# A nanobody against the NUDIX enzyme YjhB

Let us begin with a glycine. It sits in a strand of our target and, having no side chain, leaves room for a phenylalanine from the nanobody to lie against it. Around that spot are a serine-rich loop and a cluster of glutamates.

The target is the ADP-ribose pyrophosphatase YjhB from Oscillospiraceae: MAQEKRILGAAVSIICGDDGRILLVKRCDCGKWGIPGGLMEYGETLEQTAVREAKEETGLDIAVDALCGVYSGFISRSTGNQPITASFIAHITGGELFCDHIETDELAWFGRDELPEIYSEQHKAMLHDFFDGARGVWR

Our starting nanobody is: QVQLQESGGGLVQAGGSLRLSCKASGIRVSKNDTTWYRQAPGKERELVALIYFDGTIYTVDSVKGRFTISRDNVQNTVYLEMNNLKPEDTAVYYCNADDSFRDAPYWGQGTQVTVSS

Folding the sequences together gives this model.
Amino acid sequence: MAQEKRILGAAVSIICGDDGRILLVKRCDCGKWGIPGGLMEYGETLEQTAVREAKEETGLDIAVDALCGVYSGFISRSTGNQPITASFIAHITGGELFCDHIETDELAWFGRDELPEIYSEQHKAMLHDFFDGARGVWR
Amino acid sequence: QVQLQESGGGLVQAGGSLRLSCKASGIRVSKNDTTWYRQAPGKERELVALIYFDGTIYTVDSVKGRFTISRDNVQNTVYLEMNNLKPEDTAVYYCNADDSFRDAPYWGQGTQVTVSS
């Protein structure tokens, strides 16, 4: 046993605009889009993870309004680790959109019928649940 | 564009030391599990040492006590300090970064380490 498989915390934020569109981030490595977010660090709550990752990836300050769902069925093919991911619904409280061009190539707003190519089946499920009006789902 | 650049390899006498560096761009080493692998001619690539995104470290028994993995989040670089080198440590050493959230591994091109007796 050279490497221990781990269960990890993670969080994403579905950042809502005034017109019902949501903010997505385009990955530099693959050109596909995802929900801003990342892995939970020791000592954080999942809400704190979502807020920190949103600031890093988008430049925005956000406040969480609701839990859309918790998603635990994904195992990373490359690491074998299993994140348990909270998907939060959030609104902007400050900051300015800023693309760091380190991990993120582009930021843009999308509605339900405009979704771009999403890199993750789990993120697709999160977006589907959000646009269906889901609150507090578990998957 | 993600890039991992290994450096610090070379030719060294048995008992000597080297420090390998893996400088990352397009990812943050603080968000990735970073692993040093090595591959000797005619052998399969093998894990040597790993630093998880949370800073937890794993080193394989064959190099434990001789090799130390470490990370500098400000310089976005992961290191492998290799001491008391042996001819059997001769290999190409590869840096790998992998983020369980993004589910995408990245590889460097490798750096040659040659330990002469």

Nothing here comes from an assay; every structure and every effect on binding is a model's prediction. Residues are numbered sequentially along each chain, not by an antibody scheme. Each design is built on the best so far, which we call the reference.

## Polar contacts of CDR1 and CDR3

We first combine p.Lys31Leu and p.Asp103Val. The binder's Lys31 forms salt bridges with target Glu53, Glu56, Glu57 and Glu103, while its Asp103 hydrogen-bonds to the target's loop from Ser76 to Ser78. Predicted binding is severely impaired. No reliable pose emerges. Hydrophobic side chains cannot replace those bonds, though we cannot divide the blame.

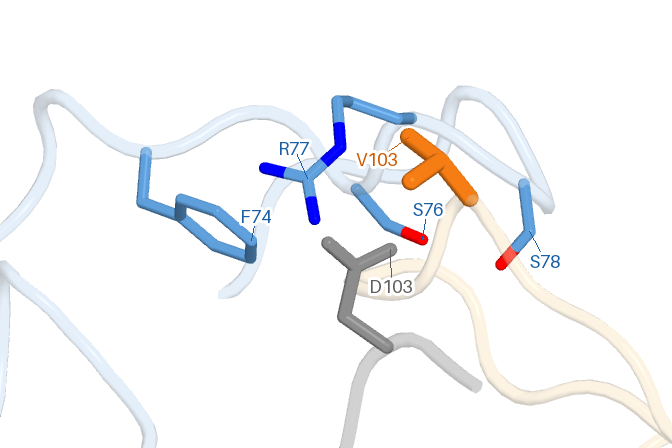
Here p.Asp103Val is laid onto the earlier pose beside target Phe74 and Ser76 to Ser78, with the old side chain gray, the new orange and the target blue. Throughout, dashed lines are the polar contacts of just the one model drawn; the text counts only contacts that most of the models share.

Next come p.Asp33Tyr and p.Asp98Gly. These binder aspartates hydrogen-bond to target Asn81 and Ser78, respectively. Scored against the reference, the design is predicted to bind far worse. The model cannot place it with confidence; a bulky ring or a floppier CDR3 could be responsible.

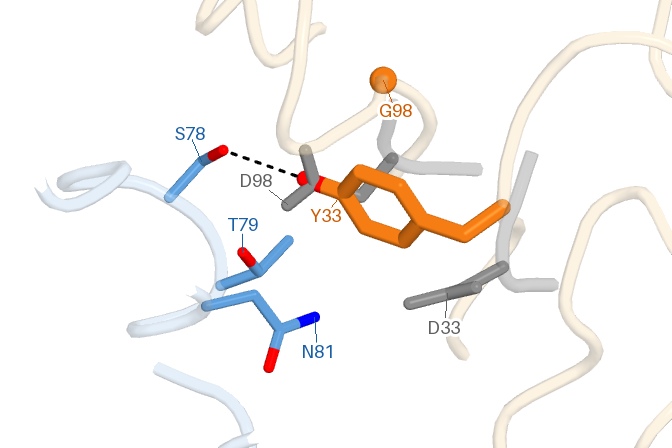
We see p.Asp33Tyr and p.Asp98Gly with target Ser78, Thr79 and Asn81.

## The tip of CDR3

Now take p.Leu50Ile with p.Phe101Leu. Binder Leu50 rests on target Gln3, and Phe101 is our phenylalanine, lying against target Ala10, Val12, Gly37, Gly38, Leu39 and His123. The computed binding call is a loss. Ile50 still meets Gln3. Leu101 keeps Gly38 and Leu39 and adds Pro83 but misses the rest, so it probably underfills the pocket.

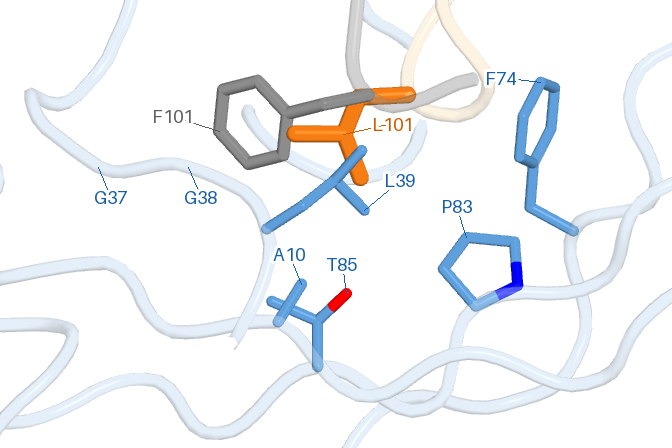
The p.Phe101Leu substitution appears with target residues including Ala10, Gly38, Leu39 and Pro83.

Next door, p.Ser100Trp replaces a serine that hydrogen-bonds to target Thr79 and Asn81. We would expect this design to bind much more weakly than the reference. It has no dependable pose, and I suspect the indole is too large.

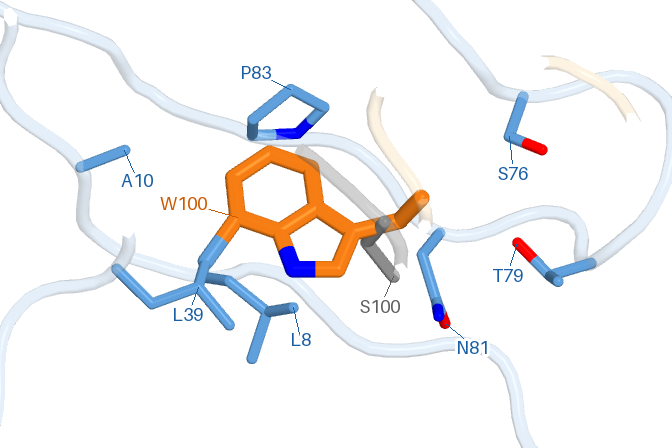
Target Leu8, Leu39, Thr79 and Asn81 are drawn around p.Ser100Trp.

We change that serine again with p.Ser100Asn, adding p.Tyr58Trp, where the tyrosine packs on target Ala2 and bonds to its backbone. Modelled in complex, this is seemingly a far weaker binder. Yet Asn100 keeps the serine's hydrogen bonds and adds target Leu8. Trp58 touches Ala2 and Gln3 without the backbone bond, and binder Arg28 loses its salt bridge to target Glu103. These changes hardly explain so large a drop.

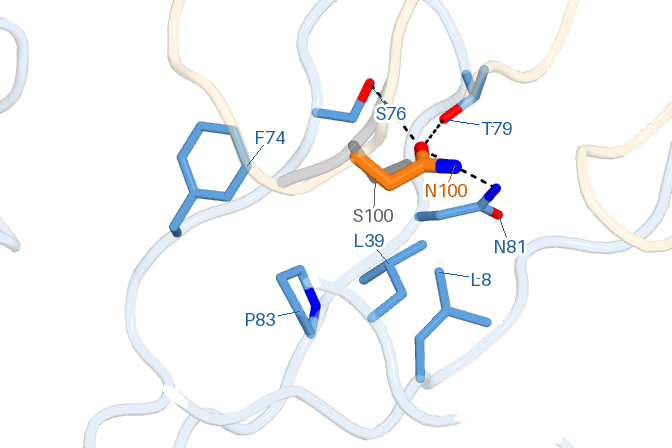
This view shows p.Ser100Asn near target Leu8, Thr79 and Asn81.

With p.Phe101Asn, we alter only the ring lying on the target's glycines. In the model, it performs far worse than the reference. Asn101 holds no lasting contact, suggesting that a small polar group cannot stand in for a broad nonpolar face.

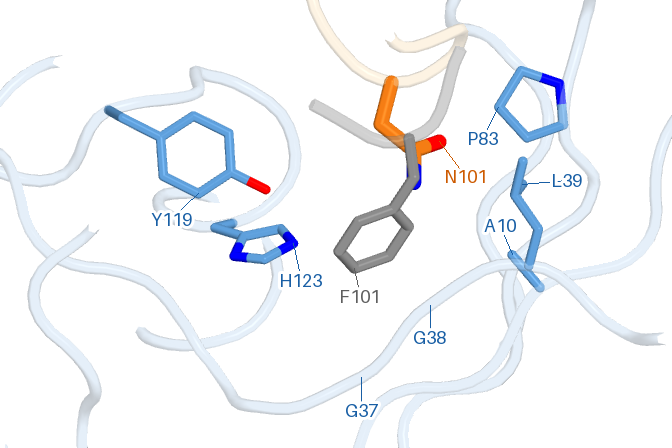
We see p.Phe101Asn with target Gly37, Gly38, Leu39 and His123.

Then we pair p.Ser100Gln with p.Arg102Tyr. The serine bonds to target Thr79 and Asn81; the arginine packs against target Arg27 and Glu103 and bonds to Arg27 through its backbone. Binding is predicted to be badly impaired. With no trustworthy pose, we can only guess at crowding or the loss of positive charge near glutamates.

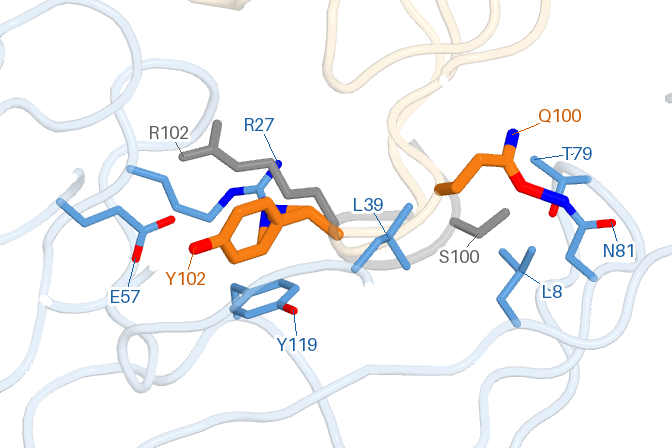
Target Arg27, Glu57, Thr79 and Asn81 accompany p.Arg102Tyr and p.Ser100Gln.

## The flanks of the pocket

Consider p.Asp103Thr with p.Tyr106Lys. Binder Asp103 grips the target's serine loop and packs on Phe74, while Tyr106 packs on and bonds to target Asp29. The model judges binding worse than the reference's. Lys106 stays with Asp29, bonding to its backbone, but Thr103 only grazes Arg77 and Ser78. The lost carboxylate network is a plausible cause.

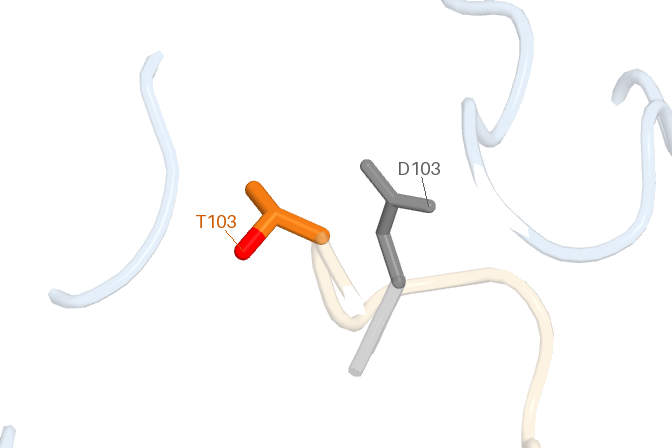
For p.Asp103Thr, the old binder is laid onto the new pose, with no target residue near enough to draw.

The substitution p.Ala104Pro changes an alanine that only brushes target Arg27, Asp29 and Ser78. The predicted call is a large loss. No convincing pose is found. Proline restricts the backbone and removes its amide hydrogen, which may distort CDR3.

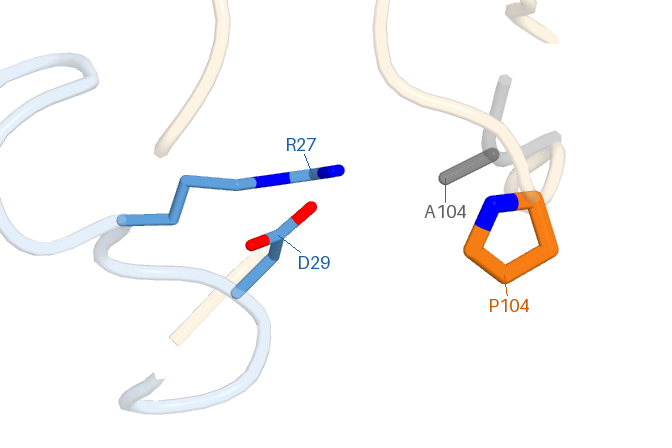
Here p.Ala104Pro is shown with target Arg27 and Asp29.

Now we try p.Asp33Asn and p.Tyr52Trp. Binder Asp33 bonds to target Asn81; Tyr52 packs on target Arg6 and bonds to the backbone of Glu4. We would expect much weaker binding than the reference's. Again the pose is uncertain, and either lost charge or added bulk might be the cause.

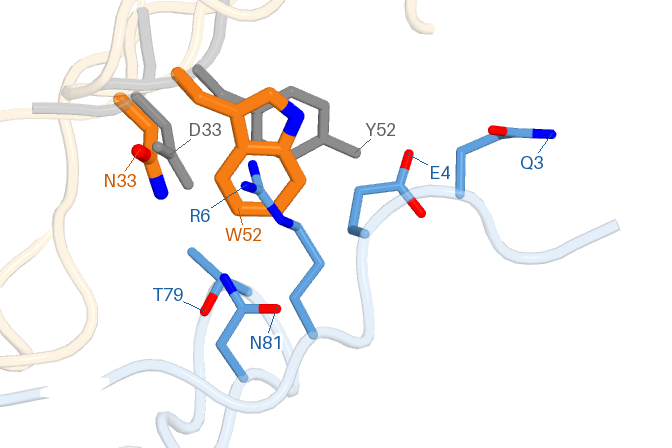
We see p.Tyr52Trp and p.Asp33Asn with target Glu4, Arg6 and Asn81.

## The acidic cluster and the amino terminus

Our next design carries p.Ser30Arg and p.Tyr58Asp. Binder Ser30 has no persistent contact, and Tyr58 sits on target Ala2. The modelled design is seemingly a stronger binder. Arg30 forms salt bridges with target Glu41 and Glu56, despite the target's Arg52 nearby. Asp58 packs on target Met1, as binder Leu47 and Val60 now do. Charge complementarity is an appealing explanation, but neither substitution is tested alone. Both enter the reference.

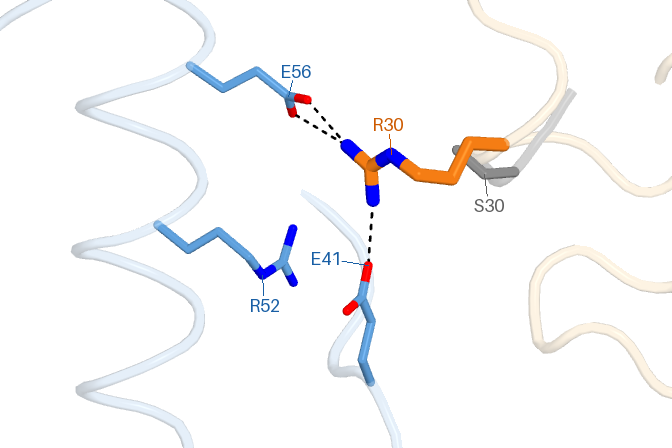
Target Glu41, Arg52 and Glu56 are drawn beside p.Ser30Arg.

## Along the serine loop

On this background we make p.Asp98Ala and p.Ser100Thr. Binder Asp98 bonds to target Ser78 and packs on Thr79, while Ser100 bonds to Thr79 and Asn81. The design is predicted to outperform the reference. Ala98 rests on Ser78. Thr100 keeps the serine's bonds and packs on target Leu8, Leu39, Ser76, Asn81 and Pro83. Its methyl may fill spare room, although Ala98 could contribute too. We carry both forward.

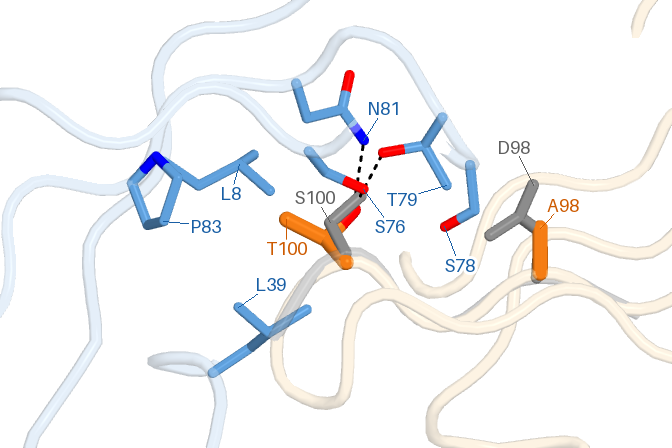
This view shows p.Ser100Thr and p.Asp98Ala with target Leu8, Leu39, Ser78, Thr79 and Asn81.

Next, p.Pro105Ser replaces a proline that packs on target Ser78. Predicted binding improves. Ser105 scarcely meets the target, but a backbone hydrogen bond to Ser78 shifts from binder Asp99 to Asp103. Perhaps a freer loop settles better. This becomes the reference.

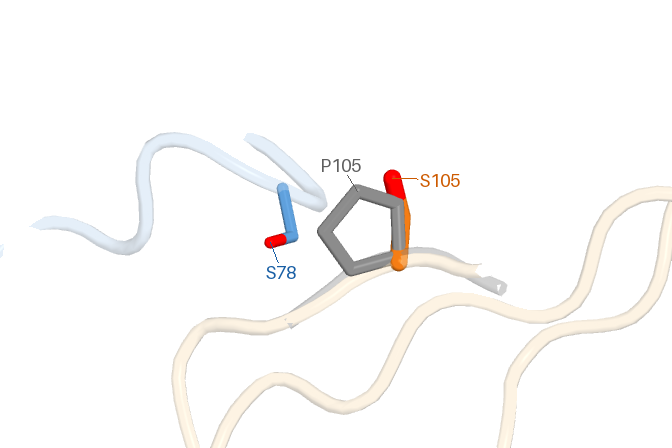
Here p.Pro105Ser appears beside target Ser78.

## Across the three binding loops

We turn to p.Lys31Asn with p.Phe101Asn, changing the lysine among the target's glutamates and the ring on its glycines. Against the reference, computed binding is far worse. Asn31 offers only a hydrogen bond to target Glu103, and Asn101 merely skims the pocket. Since p.Phe101Asn was already costly alone, we cannot tell how much the lysine matters.

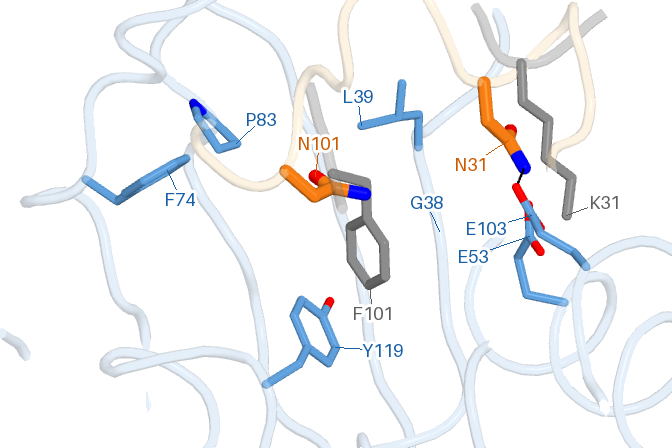
Target Gly38, Leu39, Glu53 and Glu103 are shown with p.Phe101Asn and p.Lys31Asn.

In CDR2, p.Tyr52His replaces a ring that touches target Gln3 and Arg6 and bonds to the backbone of Glu4. The predicted call is essentially no change. His52 retains only the packing on Arg6, so the other contacts seem dispensable. The reference keeps its tyrosine.

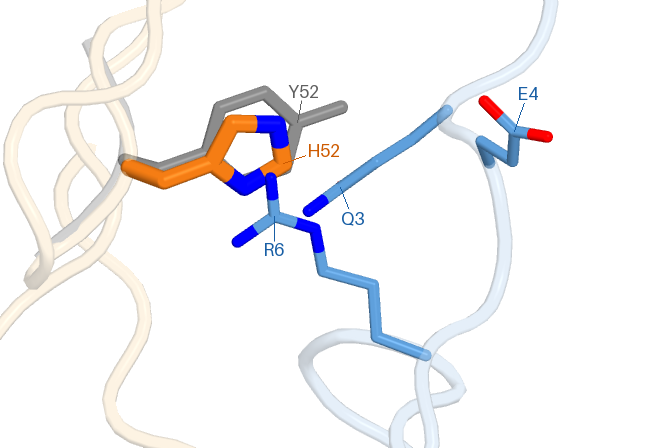
We see p.Tyr52His with target Gln3, Glu4 and Arg6.

Now take p.Ala98Val and p.Ser105Gln. Binder Ala98 packs on target Ser78, which Ser105 only brushes. We would expect weaker binding than the reference's. Val98 packs on Thr79 instead, Gln105 remains peripheral, and binder Thr100 loses target Leu39 and Ser76. Extra bulk at either position may displace the loop.

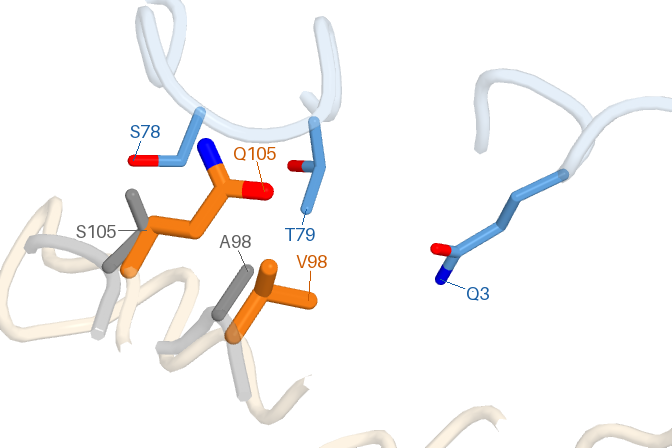
Target Gln3, Ser78 and Thr79 accompany p.Ala98Val and p.Ser105Gln.

With p.Thr100Ile, we replace the threonine that packs near target Leu8 and Leu39 and bonds to Thr79 and Asn81. In the model, this is seemingly a much weaker binder. Ile100 still packs on those residues but makes neither hydrogen bond, and binder Asp54 loses its salt bridge to target Arg6. The position appears to need a hydroxyl as well as a snug fit.

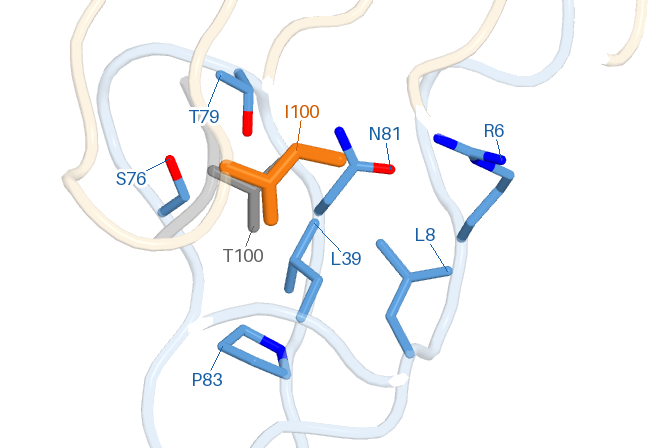
Here p.Thr100Ile is drawn with target Arg6, Leu8, Leu39, Thr79 and Asn81.

## What the target asks of a binder

The best design carries p.Ser30Arg, p.Tyr58Asp, p.Asp98Ala, p.Ser100Thr and p.Pro105Ser. It has a confidently modelled interface and is predicted to bind far better than our starting nanobody.

Its sequence is: QVQLQESGGGLVQAGGSLRLSCKASGIRVRKNDTTWYRQAPGKERELVALIYFDGTIDTVDSVKGRFTISRDNVQNTVYLEMNNLKPEDTAVYYCNAADTFRDASYWGQGTQVTVSS

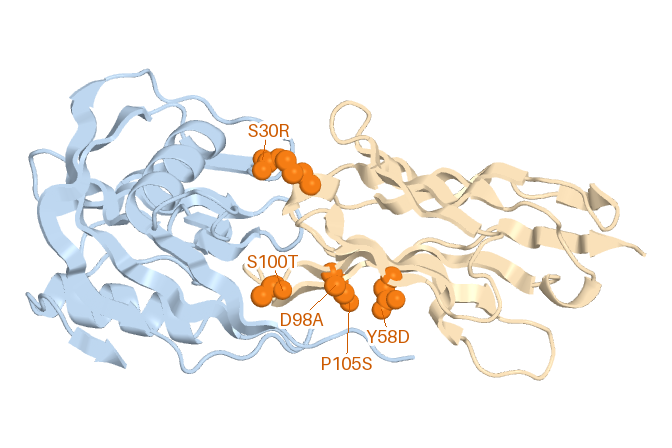
The whole final complex shows the target in pale blue, the binder in pale orange and the changed side chains as orange spheres.

The predictions favor a CDR3 that lays Phe101 over the target's Gly37, Gly38 and Leu39, with a small hydroxyl-bearing residue, threonine in our best design, at binder position 100 to reach target Thr79 and Asn81. They favor positive charge at binder positions 30 and 31, facing the glutamates, and aspartates at 33 and 103, facing Asn81 and the serine loop, although those preferences rest on paired substitutions. Alanine at 98 and serine at 105 suit the edge of that loop, while 52 accepts tyrosine or histidine.

What the predictions discourage is a small polar residue at binder position 101, a bulky or purely hydrophobic one at 100, and proline at 104.